The target was an acyl carrier protein from an unclassified Kitasatospora: MSSHVHPDLAEILVTAFQVPTEEVRPTATLEELGLDSLAVIELADILAERLAVQVTEGELAAGSSLAAVSALLGDRTGAR

The starting binder was an antibody Fv: VH: EVQLVESGGGLIQPGGSLRLSCAASGLSLRYYSIHWVRQAPGKGLEWVSVLYILGNTHYADSVKGRFTISRNNSKNTLYLQMNSLRAEDTAIYYCARSLTFALDSWGQGTLVTVSS VL: DIQMTQSPSSVSASVGDRVTITCRASQGISDYLAWYQQKPGKAPQLLIYAADSLESGVPPRFSGSGSGTDFTLTITSLQPEDFASYYCQQTLLEPPWTFGGGTKVEIK

Predicted structure:
């Protein structure tokens, strides 16, 4: 996995949203990976439960890059 | 505290069936990919199956078509239905949670012995 | 399927020794590699995830390195509680998540 994509985010994208491995790149956006607004809500829920962080749908906007989301997750405790 | 407890192992004849259970506490199984891993006596670890968060399943070739992984979210319990058992299925079976592409929490295992 | 070749299959060592265990993947797996410790009669326990990240509570004498196909677990000063079996596992995003054959670390 890329050093700029949070490993939990990468795992969830592949295992919950069936994103192909080769598409999990720091510059990819959630929209480009095929996540619509409902998928982003579900992603926020999974992240909040697994990482014990408060992550909102707005912070995970579909245009957000995986690097931006990863930085957000890294700023909050609960990343492994 | 995260705990996974397997049960349902035992002695069975070839061709028989068993259902293993993995009861979880300290986590909600619906938010994690959960795996079955087995270990034959005196041998190494062998990956068996996974249930993804949204319900997709995958199996090792050696068990495909014979084993079925499933869960009951209201009971927070994972299952492994094992049919058409063979002597080579004899092993301790572990359930394990995936976190950050690693199996970070394991149960203690349940022994399945397939012997005539 | 990705094959994981782990070596050595066993090593005899004394307390205080440096022990090095290697895994080689049959194809590139980036850093999708975990290391586990297993004591007799017990379930495996995670030591290292993502090739080089220590799991919480794991002593700093354990370290992982490598990327791509060649990976190493190092114990820099072997302690009595470290005599166990060790397994690598590739966790490249799509299953199967195959294990190496294991390494038994024994008292010399």
């Amino acid at each position: 996995m890329s050093s700029h994509v949070h490993p939990d985010l990468a795992e969830i994208l592949v295992t919950a949203f069936q994103v192909p491995t080769e598409e999990v790149r720091p510059t990819a956006t959630l929209e480009e990976l095929g996540l619509d607004s409902l998928a982003v809500i579900e992603l926020a829920d999974i992240l909040a439960e697994r990482l014990a962080v408060q992550v909102t749908e707005g912070e995970l906007a579909a245009g957000s890059s995986l690097a931006a989301v990863s930085a957000l997750l890294g700023d909050r405790t609960g990343a492994r | 505290e995260v705990q996974l407890v397997e049960s349902g192992g035992g002695l069975i004849q070839p061709g028989g069936s068993l259902r293993l259970s993995c009861a979880a506490s300290g986590l909600s199984l619906r938010y994690y990919s959960i795996h079955w891993v087995r270990q034959a006596p005196g041998k190494g670890l062998e990956w068996v199956s996974v249930l993804y968060i949204l319900g997709n399943t995958h199996y090792a070739d050696s068990v495909k078509g014979r084993f079925t992984i499933s869960r009951n979210n209201s009971k927070n319990t994972l299952y492994l239905q094992m049919n058409s058992l063979r002597a080579e299925d004899t092993a301790i079976y572990y359930c394990a949670r995936s976190l950050t592409f690693a199996l970070d929490s394991w149960g203690q295992g349940t022994l399945v012995t397939v012997s005539s | 399927d990705i094959q994981m070749t782990q070596s050595p299959s066993s090593v005899s060592a004394s307390v205080g020794d440096r022990v090095t265990i290697t895994c080689r993947a049959s194809q590139g797996i980036s850093d999708y590699l975990a290391w586990y410790q297993q004591k007799p009669g017990k379930a495996p326990q995670l030591l290292i995830y993502a090739a080089d990240s220590l799991e919480s509570g794991v002593p700093p004498r354990f370290s992982g390195s490598g990327s791509g196909t060649d990976f190493t677990l190092t114990i820099t000063s072997l302690q009595p509680e470290d005599f166990a079996s060790y397994y690598c596992q590739q966790t490249l995003l799509e299953p199967p998540w195959t294990f190496g054959g294991g390494t038994k670390v024994e008292i010399k």

Residues are numbered sequentially along each chain, and the antibody's are marked heavy or light. All structures and binding effects here were predicted, and none was measured.

At the start, heavy CDR3 lay against target Pro7, Asp8, Ala10, Glu11 and Arg80. Heavy CDR2 covered target Thr15 and Ala16, while heavy CDR1 met target Ile46, Glu49 and Arg50. The light chain reached target Met1, Val14, Thr21 and Arg80.

The first trial put arginine in place of both heavy Tyr32, which rested against target Arg50, and heavy Leu54, which touched target Ala16. The result was a large predicted loss, and the starting design remained the current lead. No reliable pose emerged. A positive charge facing target Arg50 and another on a nonpolar contact could each have been responsible.

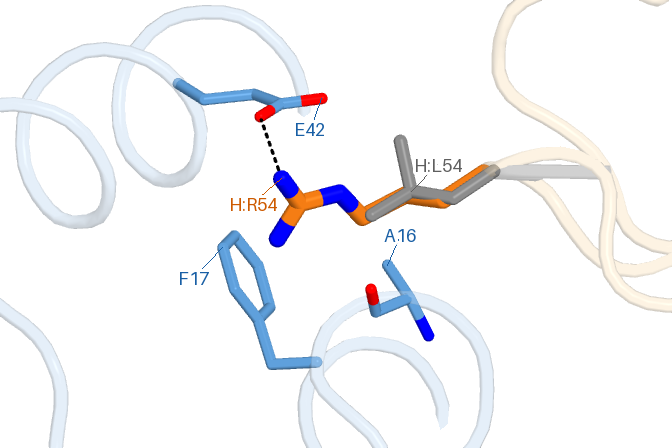
Arginine (orange) in place of heavy Leu54 (gray), with target Ala16, Phe17 and Glu42 in blue. Here and below, any dashes link polar atoms that lie close in one sampled model; a bond that most other predictions lack is treated as absent in the text.

Next came asparagine in place of heavy Ser33, which grazed target Thr15 and Arg50. This was predicted to be deleterious and was dropped. The binder could not be placed with confidence, perhaps because there was little room for a larger side chain.

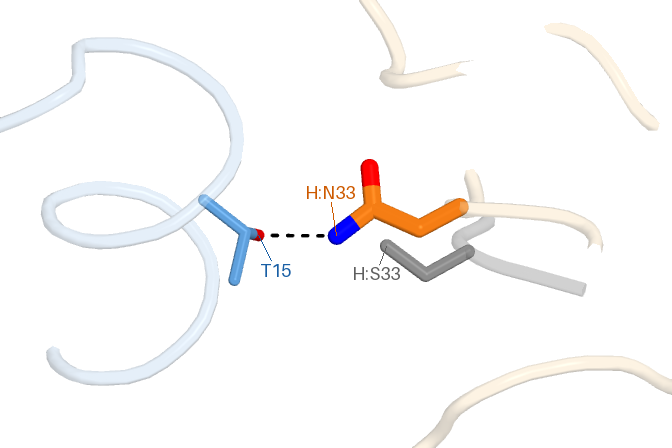
Asparagine in place of heavy Ser33, with target Thr15.

The third trial combined lysine in place of heavy Tyr31 with leucine in place of heavy Thr100. The tyrosine lay on target Ile46 and Glu49, its backbone hydrogen-bonded to Arg50. The threonine touched target Pro7, Asp8 and Arg80, with a hydrogen bond to Arg80 and backbone bonds to Asp8 and Glu11. A large predicted loss ruled the pair out. With no trustworthy pose, the cost of removing an aromatic face could not be separated from that of replacing a small polar residue.

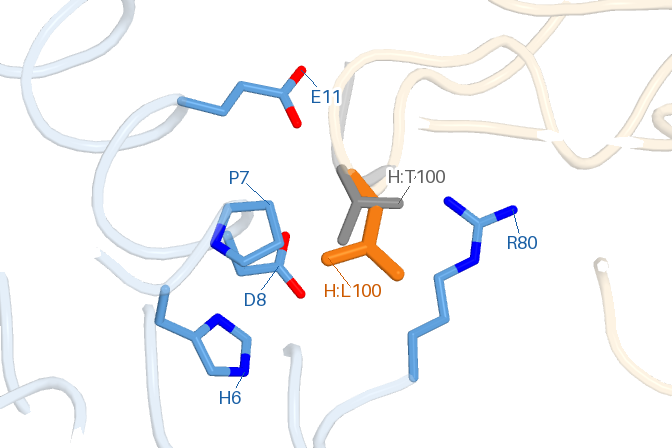
Leucine in place of heavy Thr100, overlaid on the earlier design's pose, with target Pro7, Asp8, Glu11 and Arg80.

Histidine was then tried in place of heavy Asp104, a CDR3 residue that only brushed target Arg80. It was predicted to be beneficial, and this design became the current lead. The histidine made no lasting target contact, but heavy Leu99 now met target Asp8 and Arg50, and light Glu55 lost its salt bridge to target Arg80. The benefit was probably indirect: removing a negative charge may have helped the loop settle beside the target's acidic residues.

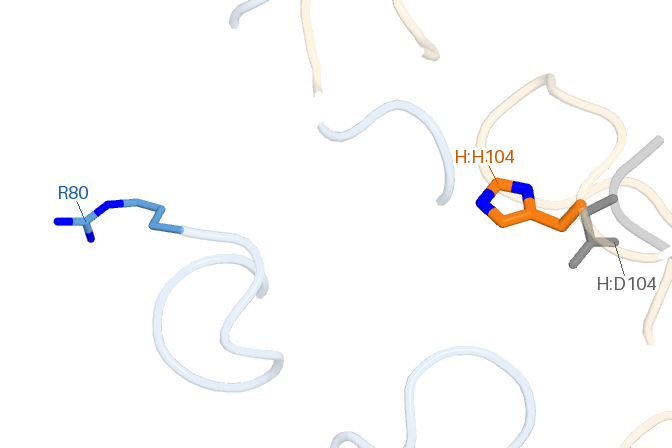
Histidine in place of heavy Asp104, with target Arg80.

The fifth trial put aspartate in place of heavy Ser33, now in marginal contact with target Glu11, Thr15 and Arg50. The predicted loss was large, so serine stayed. There was no dependable pose. As with asparagine, crowding was plausible, and repulsion from target Glu11 may have added to it.

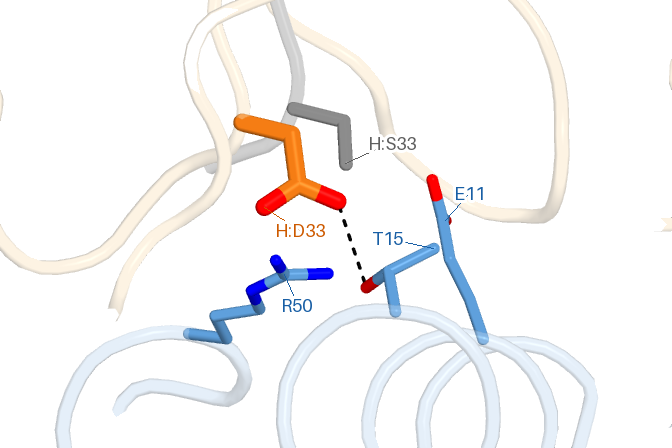
Aspartate in place of heavy Ser33, with target Glu11, Thr15 and Arg50.

Isoleucine in place of heavy Leu54 followed. The leucine touched target Ala16 and Gln18 and shared a backbone-to-backbone hydrogen bond with Thr15. A predicted gain made this the current lead. Isoleucine kept those contacts and also leaned on target Thr15, although heavy Leu99 slipped off target Asp8. Branching closer to the backbone likely fitted this patch more snugly.

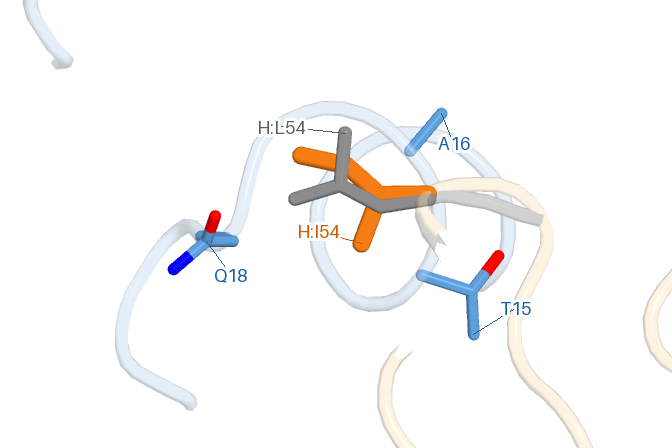
Isoleucine in place of heavy Leu54, with target Thr15, Ala16 and Gln18.

The seventh trial put asparagine in place of heavy Thr100, which sat against target Pro7 and Asp8 and bonded through its backbone to Asp8 and Glu11. The change was predicted to be neutral, leaving the current lead as it was. Asparagine kept both bonds and the proline contact, while heavy Leu99 took over the packing against target Asp8. Either small polar residue apparently suited this acidic stretch.

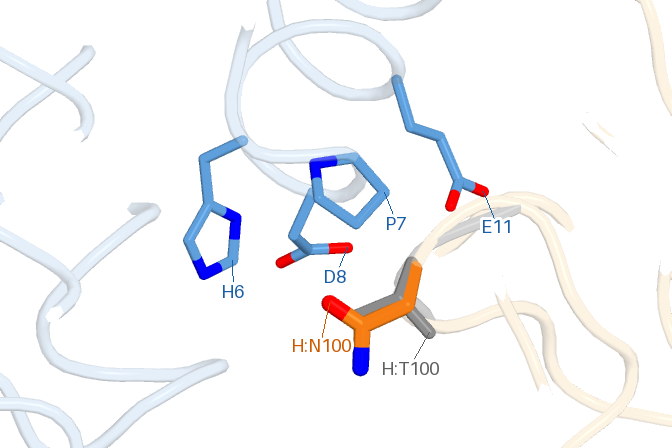
Asparagine in place of heavy Thr100, with target His6, Pro7, Asp8 and Glu11.

Proline went in place of heavy Ile53, which touched target Ala16 and paired its backbone with that of target Thr15. A predicted loss followed, and isoleucine was retained. Proline touched both residues, but the hydrogen bond disappeared, as did the contact between heavy Phe101 and target Val14. Proline has no backbone NH to donate, which probably explained the loss.

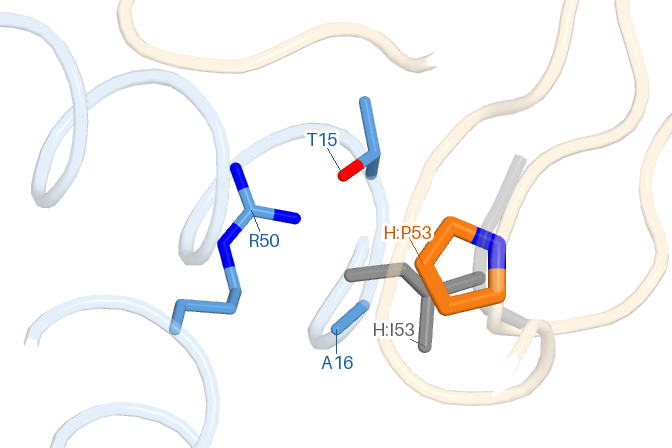
Proline in place of heavy Ile53, with target Thr15, Ala16 and Arg50.

The ninth trial tested valine in place of heavy Thr100, still engaged with target Pro7, Asp8 and Glu11. It was predicted to be deleterious and was set aside. Valine preserved the packing and backbone bonds and even reached target Thr77, so the contacts did not explain the result. Because valine has a methyl where threonine has a hydroxyl, polarity may have mattered beside the target's carboxylates.

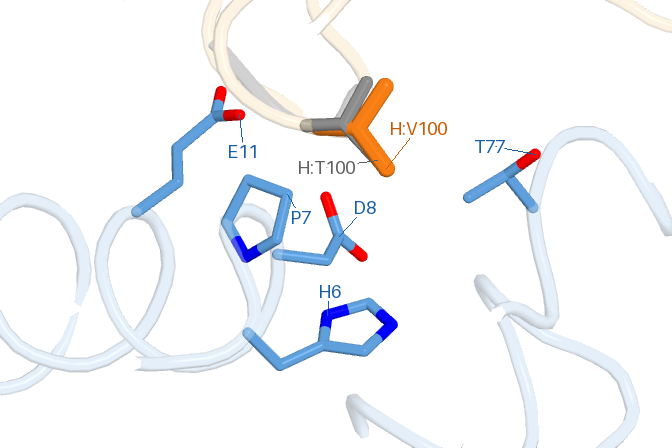
Valine in place of heavy Thr100, with target Pro7, Asp8, Glu11 and Thr77.

Then came histidine in place of heavy Tyr52, whose ring covered target Val14 and Thr15. This brought a large predicted loss and was discarded. Histidine held only target Thr15; heavy Ile53 lost its backbone bond to that residue, and light Glu94 lost touch with target Thr21. The larger ring seemed both to cover the valine and to brace CDR2.

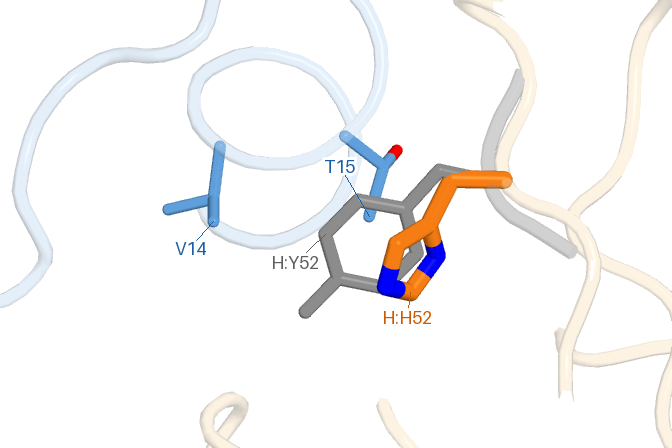
Histidine in place of heavy Tyr52, with target Val14 and Thr15.

The eleventh trial paired asparagine in place of heavy Thr100, beside target Pro7, Asp8 and Glu11, with glycine in place of light Leu92, which had no stable target contact. Together they were predicted to be beneficial, and both entered the current lead. Asparagine retained the proline contact and backbone bonds and added a hydrogen bond to the backbone of target Asp8. The glycine's backbone bonded to target Thr21. Since asparagine alone had been neutral, glycine likely made the difference, by itself or in concert with it, perhaps by letting light CDR3 bend toward the target.

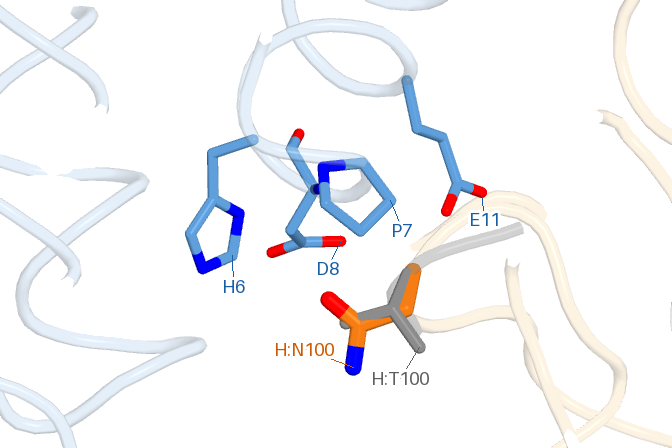
Asparagine in place of heavy Thr100, with target His6, Pro7, Asp8 and Glu11.

Histidine was next put in place of heavy Leu99, which spanned target Asp8 and Arg50. The outcome was a predicted loss, so leucine remained. Histidine touched only target Asp8, suggesting that its flat, polar ring bridged the two residues less well.

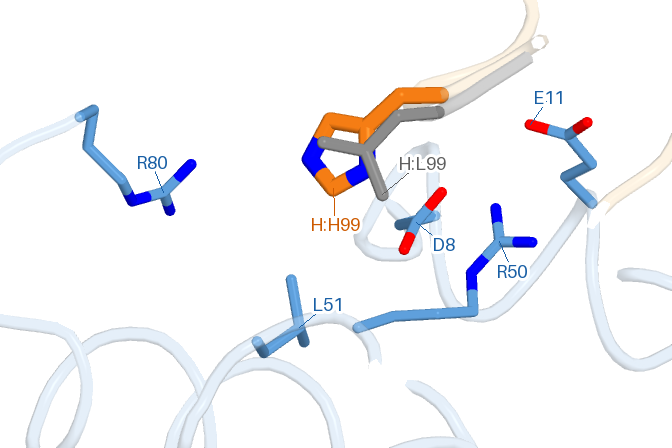
Histidine in place of heavy Leu99, with target Asp8, Glu11, Arg50, Leu51 and Arg80.

The thirteenth trial put isoleucine in place of light Leu93, which held target Thr21 by packing and a backbone hydrogen bond. Predicted to be neutral, it was not adopted. Isoleucine scarcely reached that threonine, so the leucine's contacts may have contributed little.

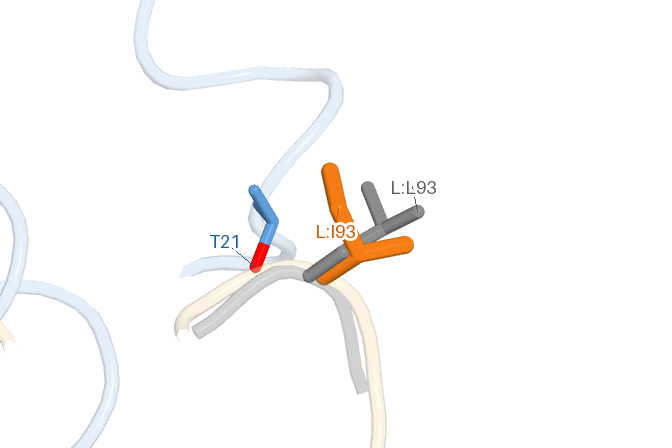
Isoleucine in place of light Leu93, with target Thr21.

Another trial joined isoleucine in place of heavy Phe101 with lysine in place of light Tyr32. The phenylalanine lay across target Ala10, Glu11 and Val14, with a backbone bond to Glu11, and the tyrosine touched target Thr21. The pair was predicted to be strongly deleterious and was rejected. The pose became uncertain. Lost aromatic packing was a likely cause, though neither change was tested alone.

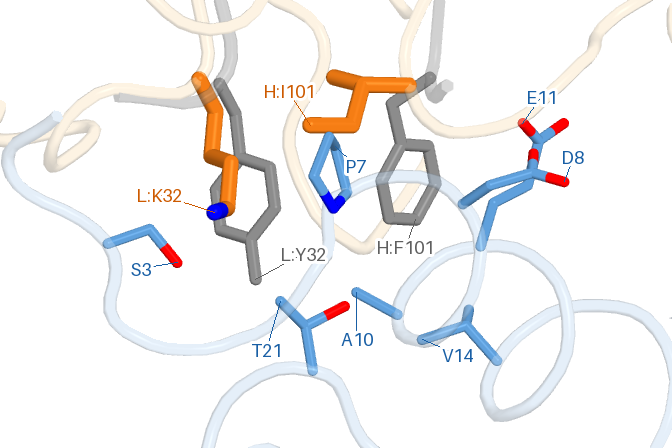
Isoleucine in place of heavy Phe101 and lysine in place of light Tyr32, overlaid on the earlier design's pose, with target Ala10, Glu11, Val14 and Thr21.

The fifteenth trial put tryptophan in place of heavy Tyr32, against target Arg50, and glycine in place of heavy Ala102, which had no persistent target contact. The predicted effect was neutral, and the current lead stood. Tryptophan kept the arginine contact, while glycine gained none. Heavy Ser98 formed a backbone bond to target Arg50 as heavy Leu99 lost its packing there, possibly an even trade.

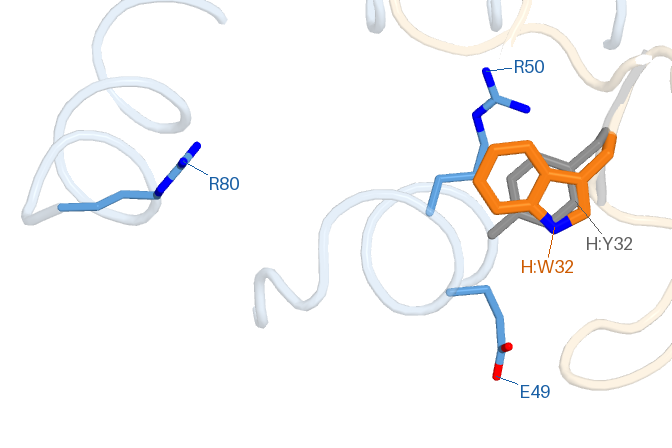
Tryptophan in place of heavy Tyr32, with target Glu49, Arg50 and Arg80.

The best design came from the eleventh trial and carried heavy Ile54, Asn100 and His104 with light Gly92. It had a confidently modelled interface and a large predicted gain over the start: VH: EVQLVESGGGLIQPGGSLRLSCAASGLSLRYYSIHWVRQAPGKGLEWVSVLYIIGNTHYADSVKGRFTISRNNSKNTLYLQMNSLRAEDTAIYYCARSLNFALHSWGQGTLVTVSS VL: DIQMTQSPSSVSASVGDRVTITCRASQGISDYLAWYQQKPGKAPQLLIYAADSLESGVPPRFSGSGSGTDFTLTITSLQPEDFASYYCQQTGLEPPWTFGGGTKVEIK

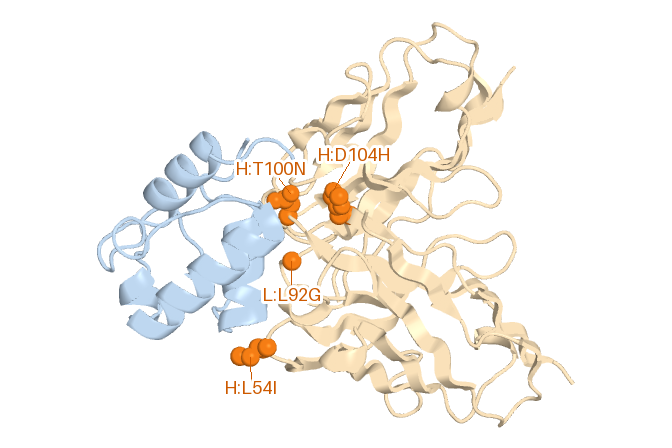
The final complex, with the target pale blue, the binder pale orange and the changed side chains as orange spheres.

The predictions favored a binder that held this target through backbone hydrogen bonds: heavy 53 and 54 to target Thr15, heavy 100 and 101 to the target's Asp8 and Glu11 patch, and light Gly92 to target Thr21. Around these, they preferred tyrosine at heavy 52, isoleucine at heavy 54, leucine at heavy 99, a small polar residue at heavy 100, and histidine over aspartate at heavy 104. Either tyrosine or tryptophan at heavy 32 could face target Arg50. The rings of heavy Tyr31, heavy Phe101 and light Tyr32 looked worth keeping, and new lysines or arginines worth avoiding, though that evidence came only from paired changes. Single changes argued against asparagine or aspartate at heavy 33, histidine at heavy 52 or 99, proline at heavy 53 and valine at heavy 100.